A tryptophan on one of the target's helices was the most distinctive residue of this site, which also took in neighbouring helices bearing leucine, alanine, cysteine and several polar side chains. The target was 7-carboxy-7-deazaguanine synthase from Bacteroidales, and the binder was a 64-residue minibinder. All structures and binding effects described here were computed, not measured.

Target sequence: MKKINEIFYSIQGEGYYTGVPAIFIRFSGCNLNCEFCDTDHSLGKIMSDEEILDIIRKFPAKHVVLTGGEPSMQLDDCFLSLLKAQGFYLQIETNGTLTKGFDAVTRWCDWITCSPKKDCVRKQMDELKVVYLSQDMSVYKQYSCKHKMLQPCSMQNTKEVIEFIKKNPEWRLSLQTHKYLHIR

Starting binder sequence: MLEEAKEIAEEPLENIRKILGAKDAKIIIEDKGDDEYEVEITYDDKILALYVLDGELVSSRFRQ

Backbone model:
């Protein structure tokens, strides 16, 4: 049984897979109290793995984004392997702070997008996605990743982000394109 | 080790048989050498391939 905030079909608006039609499974609950998180993690519907699968397999795409508060809190081998056996491509969006669920995520997810917070313990990921707040960027050298994505904070500091990327070209720009397009 | 590759496939195989209803699902294991194995679960004209290295599942791939 999983606690689900919402399941919906839309376009991935952030990061490496921007523009890809994707099924979003937003899990309820997070182990962090983030100031900029606008999700009410106390809300959600309890769903079986089979109920979740029945909903998502009706959409015409196979790219799944496991997101929420912190999806690793509820992910396990049984659920993830079931999705894989149905042909889904699994992208997780995680804060990287919990060891619970890391083994299952590493085993089954096709793409790990990590947005490290202060106490992030995951050091390996496919995509490092960082919201720029003029913080010390050298801390991100500790992570092993294929792609480094830098994102403006609420569309307010885009010029600063662009200037940083031009000086540090291993970083790529990530916009929240769904906000520009007014989609979910 | 071959036994570790078999153990990794047990839950996916059980899920495919019981939850997805593919009771005739079968396993084929290819020894790639150097403690690397490819485990293919075949069911309903589908394949879930599990790539095992040094006793760990390192990736999986779906084919139809």

On the binder's first helix, E11, P12, N15, I16, I19 and L20 lay along the target stretch from D77 to Q86, with P12 also reaching that tryptophan, W108. From the binder's strands, Y43, L48 and F62 gathered around target A85, while L50, L57 and S60 met target W108. This design served as the current lead until a variant bettered it.

Trial 1 introduced N15D+L57K, and the predicted verdict was a greatly impaired binder. Binder N15 had hydrogen-bonded to target S81 and the backbone of target C78, while binder L57 had rested against target R107 and W108. The variant could not be placed reliably. A lysine beside the target's arginine may have been repelled, but the two substitutions were not separated.

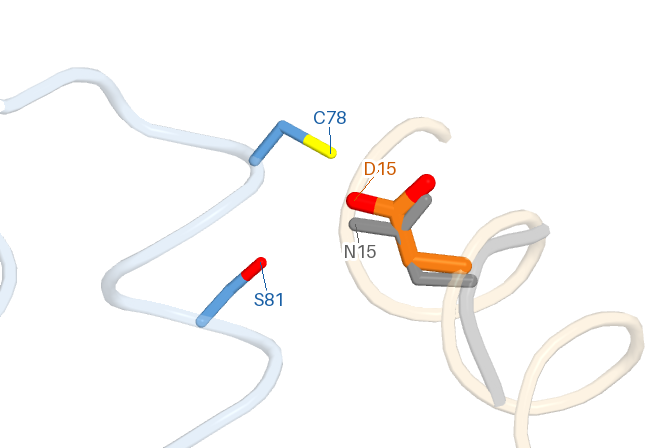
N15D on the earlier design's pose, with the old side chain gray, the new one orange, and target C78 and S81 blue. Throughout, dashed lines are the polar contacts of just the one model drawn; the discussion ignores those that don't recur across predictions.

Relative to the current lead, P12K+L20N+L57E in trial 2 sharply weakened the predicted association. Binder P12 had touched target S81 and W108, and binder L20 had touched target L82 and Q86. Together with the change at 57, this made nonpolar contact residues polar or charged, a plausible reason why no dependable pose emerged.

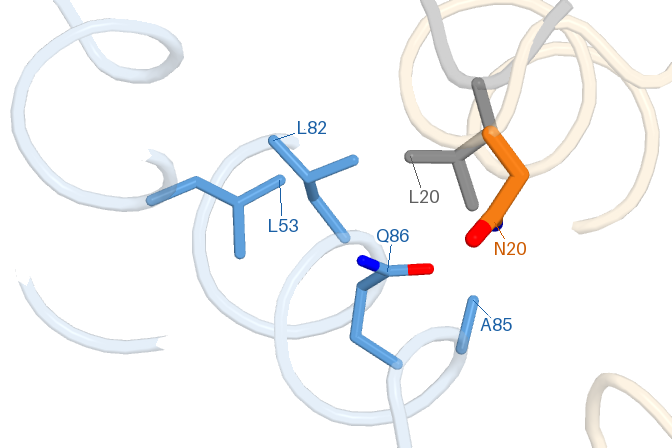
L20N on the earlier pose, with target L53, L82, A85 and Q86.

What I19V produced in trial 3 was essentially unaltered predicted binding. Valine, one carbon smaller but similarly branched, still reached target E50 and L82, so the extra carbon seemed to add little in this setting. The substitution was not kept.

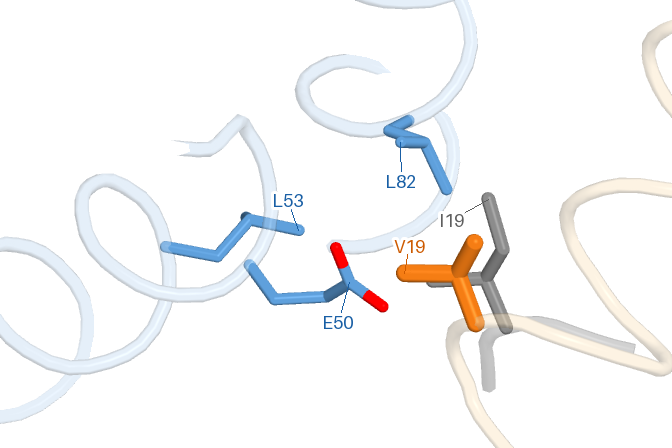
I19V with target E50, L53 and L82.

The change in trial 4 was P12K+K46R+S60K, and the modelled hold became far looser. Binder S60 had hydrogen-bonded to target K84 and leaned on target W108, whereas binder K46 had only grazed target A85. No trustworthy pose remained. Long, charged side chains at 12 and 60 probably suited the tryptophan's surroundings poorly.

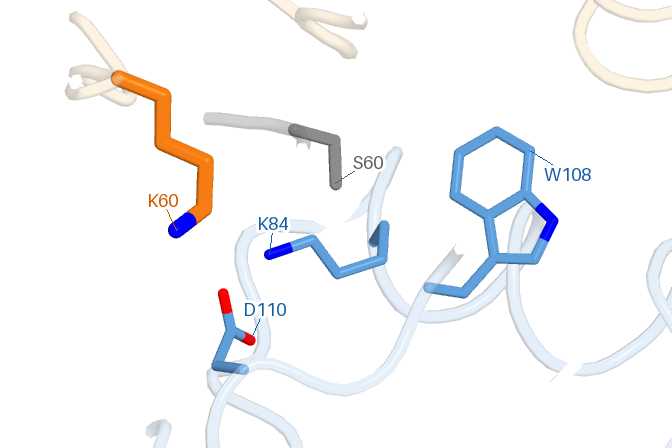
S60K on the earlier pose, with target K84, W108 and D110.

In trial 5, S60F alone seemed to hurt predicted binding badly. Phenylalanine removed the hydroxyl and put a large ring where serine had fitted against target K84 and W108. Crowding was a reasonable inference, although the variant's placement was too uncertain to confirm it.

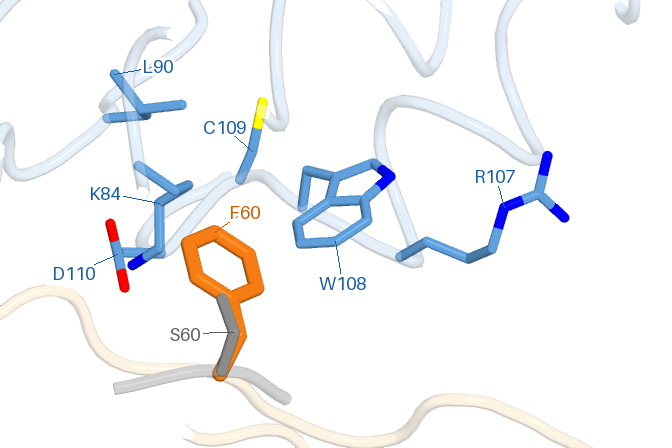
S60F on the earlier pose, with target K84, L90, R107, W108, C109 and D110.

With M1S+E11M+K18R in trial 6, the modelled complex seemed more tightly bound. Binder positions 1 and 18 made no lasting target contact before or after. Binder E11 had held a negative charge close to target D77, and methionine kept the contacts with target D77 and C78 without that charge. Relief of repulsion was the likeliest explanation, though this trial did not isolate it. All three substitutions entered the current lead.

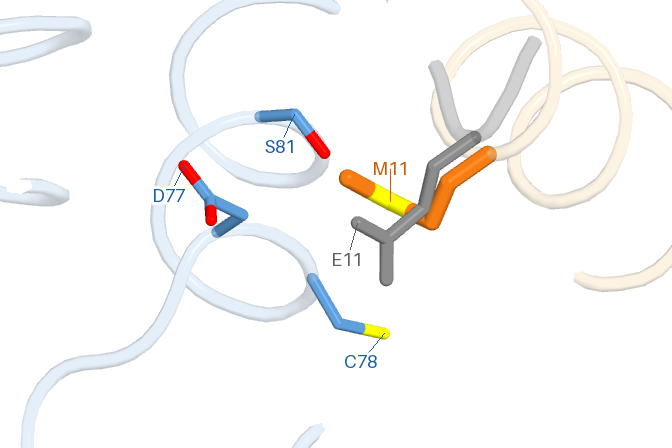
E11M with target D77, C78 and S81.

Trial 7 tested N15L+S59A, and the computed verdict was an improved binder. Leucine exchanged a hydrogen bond to the backbone of target C78 for packing against that residue. Binder A59 brushed target T106 as well as R107, and binder S60 recovered hydrogen bonds to target K84 that the preceding model had lacked. Neither substitution could claim the gain alone, and both were carried forward.

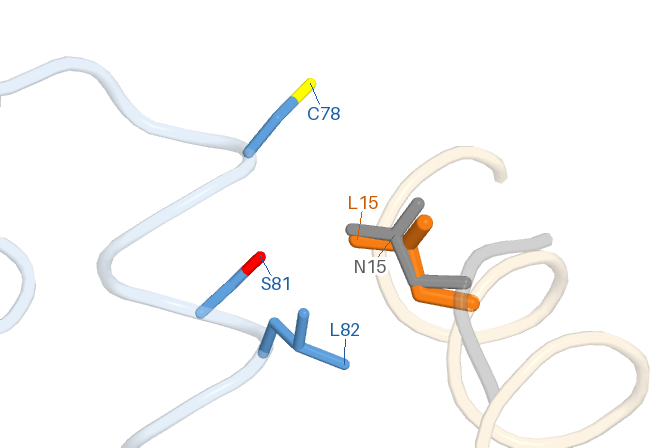
N15L with target C78, S81 and L82.

Against the current lead, L15P in trial 8 greatly strengthened the predicted association. Proline touched target L82 as well as C78. Binder M11 left target C78, reached target R107 and W108, and gained a backbone hydrogen bond to target S81, while binder S60 lost its bonds to target K84. Proline usually disturbs a helix, but here its ring may have favored a local shape that seated M11 better. It joined the current lead.

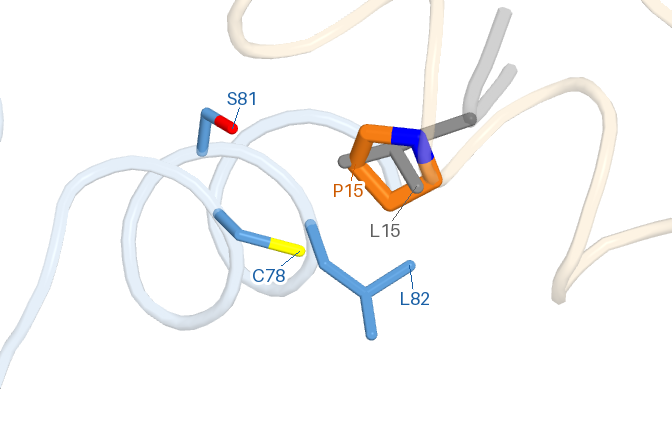
L15P with target C78, S81 and L82.

What P15V produced in trial 9 was much weaker predicted binding. Valine still met target C78 and L82, but binder M11 fell back onto target C78 and lost its hold on target S81, R107 and W108. A restored backbone bond from binder S60 to target K84 did not compensate. This suggested that proline mattered for backbone shape more than for nonpolar surface.

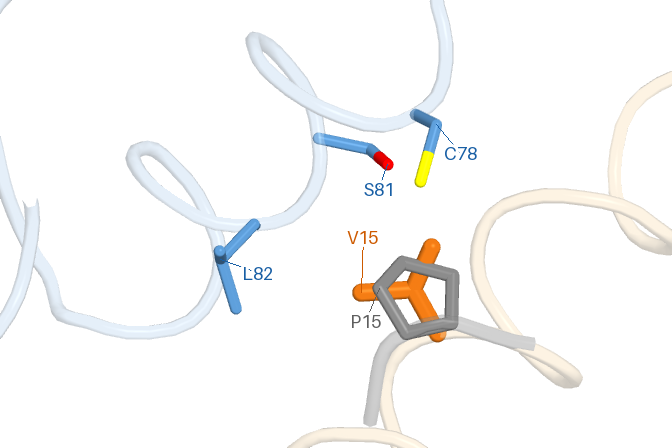
P15V with target C78, S81 and L82.

Trial 10 made the change I19V+K46L, and the predicted hold was looser. Binder V19 retained target E50 and L82, and position 46 merely lost a glancing contact with target A85. These contacts did not explain the decline. I19V had been neutral earlier, which cast suspicion on K46L, but that was in a different background.

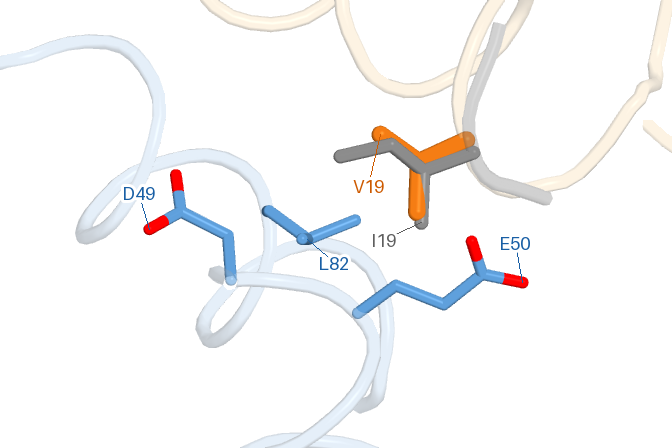
I19V with target D49, E50 and L82.

Y43V, in trial 11, appeared very damaging to predicted binding. The binder's tyrosine had both covered target A85 and hydrogen-bonded to its backbone. Valine had neither the reach nor the hydroxyl for that role, which may be why the model found no convincing arrangement.

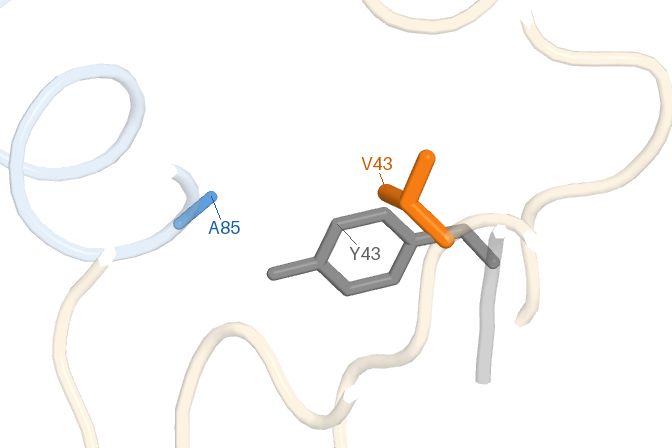
Y43V on the earlier pose, with target A85.

With P12T+L20Y+L57D in trial 12, the computed complex seemed far more loosely bound, and its geometry was unresolved. Binder P12 and L57 had both lain against target W108, and both became more polar, while tyrosine added bulk beside target L82 and Q86. Any of these could have been responsible.

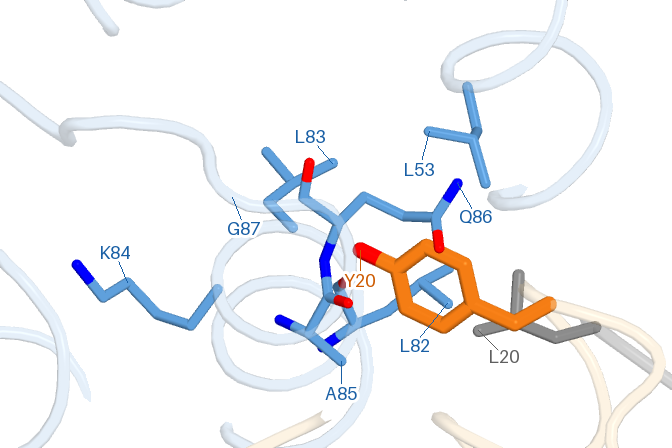
L20Y on the earlier pose, with target L53 and L82 through G87.

Trial 13 brought E14K+L48F, and the prediction was an equivalent binder. Position 14 lost a faint contact with target C78. Binder F48 kept the leucine's contacts with target K84 and A85 and added target W108. There seemed to be room for a ring, but the pair brought no net benefit and was not retained.

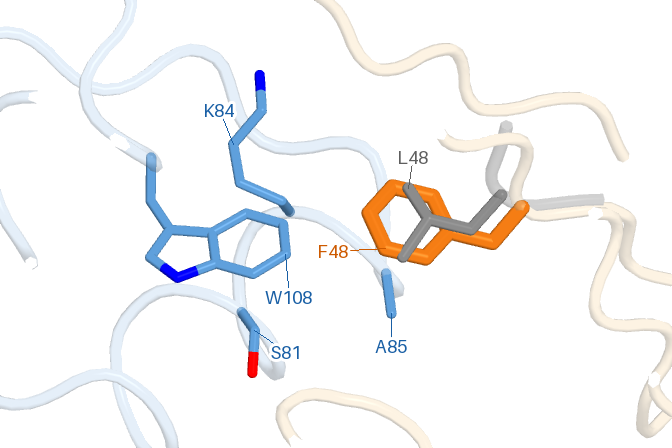
L48F with target S81, K84, A85 and W108.

Compared with the current lead, P12N+I16F+F62M in trial 14 severely weakened the modelled association. Binder I16 had sat against target A85, and binder F62 had spanned target A85 to G87. Without a reliable pose, crowding at 16, loss of the ring at 62 and new polarity at 12 all remained possible causes.

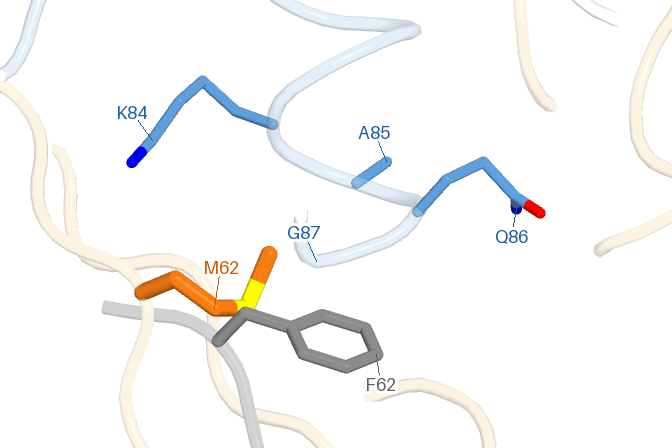
F62M with target K84, A85, Q86 and G87.

P15M+L20G, in trial 15, produced far weaker computed binding. Methionine kept target L82 but lost C78, and glycine gave up target L82 and only skimmed Q86. Binder M11 again lost target R107 and W108 and its backbone bond to target S81. That echoed the earlier removal of proline, although the missing leucine probably contributed too.

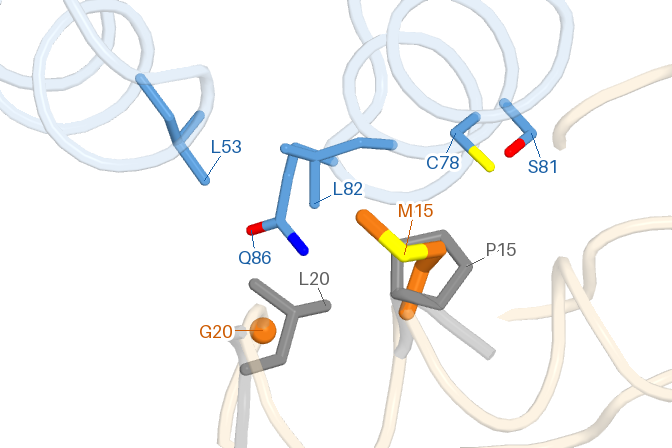
P15M+L20G with target L53, C78, S81, L82 and Q86.

The change in trial 16 was L57G, and the expected hold was much looser. Without a side chain, position 57 lost target W108 and scarcely reached target R107. The binder shifted, its M11 losing target R107 and the bond to target S81, and its L20 losing target L82. The leucine therefore seemed to steady the interface well beyond its own contacts.

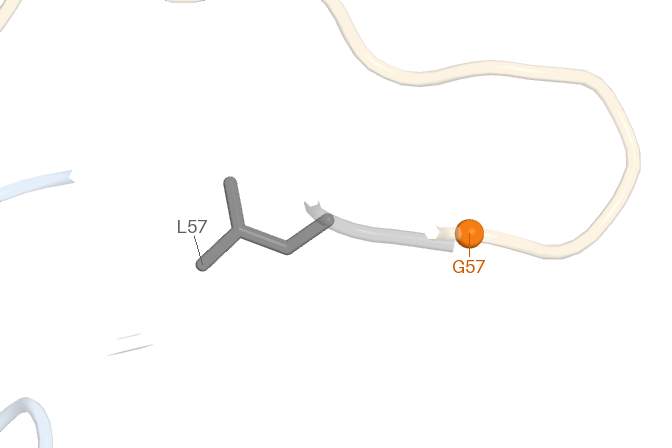
L57G, with the old binder laid onto the new pose and no target residue near enough to draw.

The reversion M11E in trial 17 seemed to harm predicted binding greatly. Glutamate put a negative charge back beside target D77 and lost the contacts with target R107 and W108, along with the backbone bond to target S81. This single substitution supported the earlier reading of position 11, though repulsion and lost packing could not be told apart.

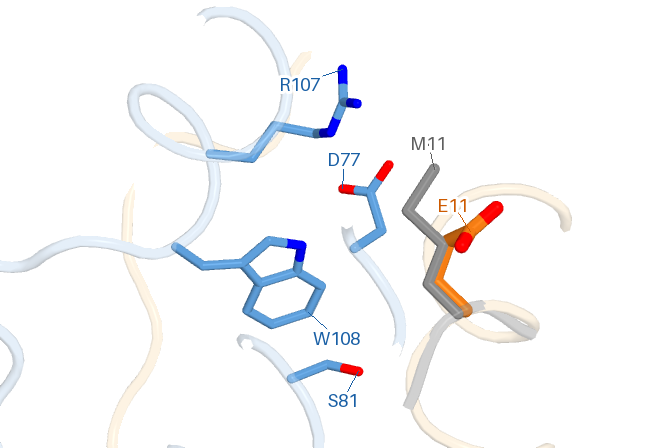
M11E with target D77, S81, R107 and W108.

With Y43R+L48F in trial 18, the modelled complex seemed much more loosely bound. Arginine hydrogen-bonded to target Q86 but gave up the tyrosine's packing and backbone bond at target A85. Binder F48 made the same contacts as in the neutral trial 13, so Y43R was the likelier cause.

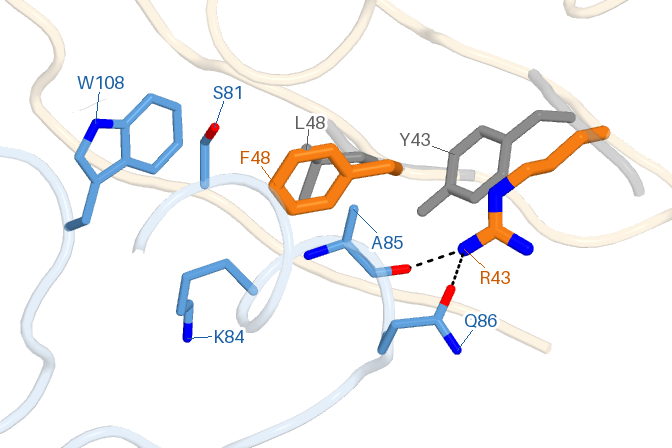
Y43R+L48F with target S81, K84, A85, Q86 and W108.

The best design overall came from trial 8. It carried M1S+E11M+N15P+K18R+S59A and was predicted to bind far better than the start, with a confidently modelled interface.

Final binder sequence: SLEEAKEIAEMPLEPIRRILGAKDAKIIIEDKGDDEYEVEITYDDKILALYVLDGELVASRFRQ

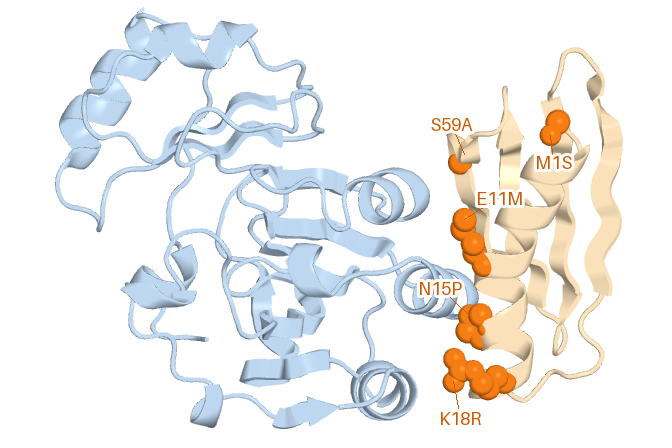
The whole final complex, with the target pale blue, the binder pale orange and side chains that differ from the start as orange spheres.

The predictions favored a largely nonpolar binder face over target L82, A85 and W108. On the binder's helix, they preferred uncharged methionine at 11, beside target D77, and proline at 15, where leucine and valine did much less well. On its strands, they favored tyrosine at 43 to bond to the backbone of target A85, leucine at 57 against target R107 and W108, and a small residue at 60, whose hydrogen bonds appeared dispensable. Binder P12, I16, L20 and F62 also carried the interface but were changed only in combinations, and L50 was never varied. Valine at 19 and phenylalanine at 48 each seemed tolerable in one setting, without gain. The predictions argued against an acid at 11, bulk at 60, shortened side chains at 43 or 57 and, less directly, polar or charged replacements at 12 and 57, beside the target's tryptophan.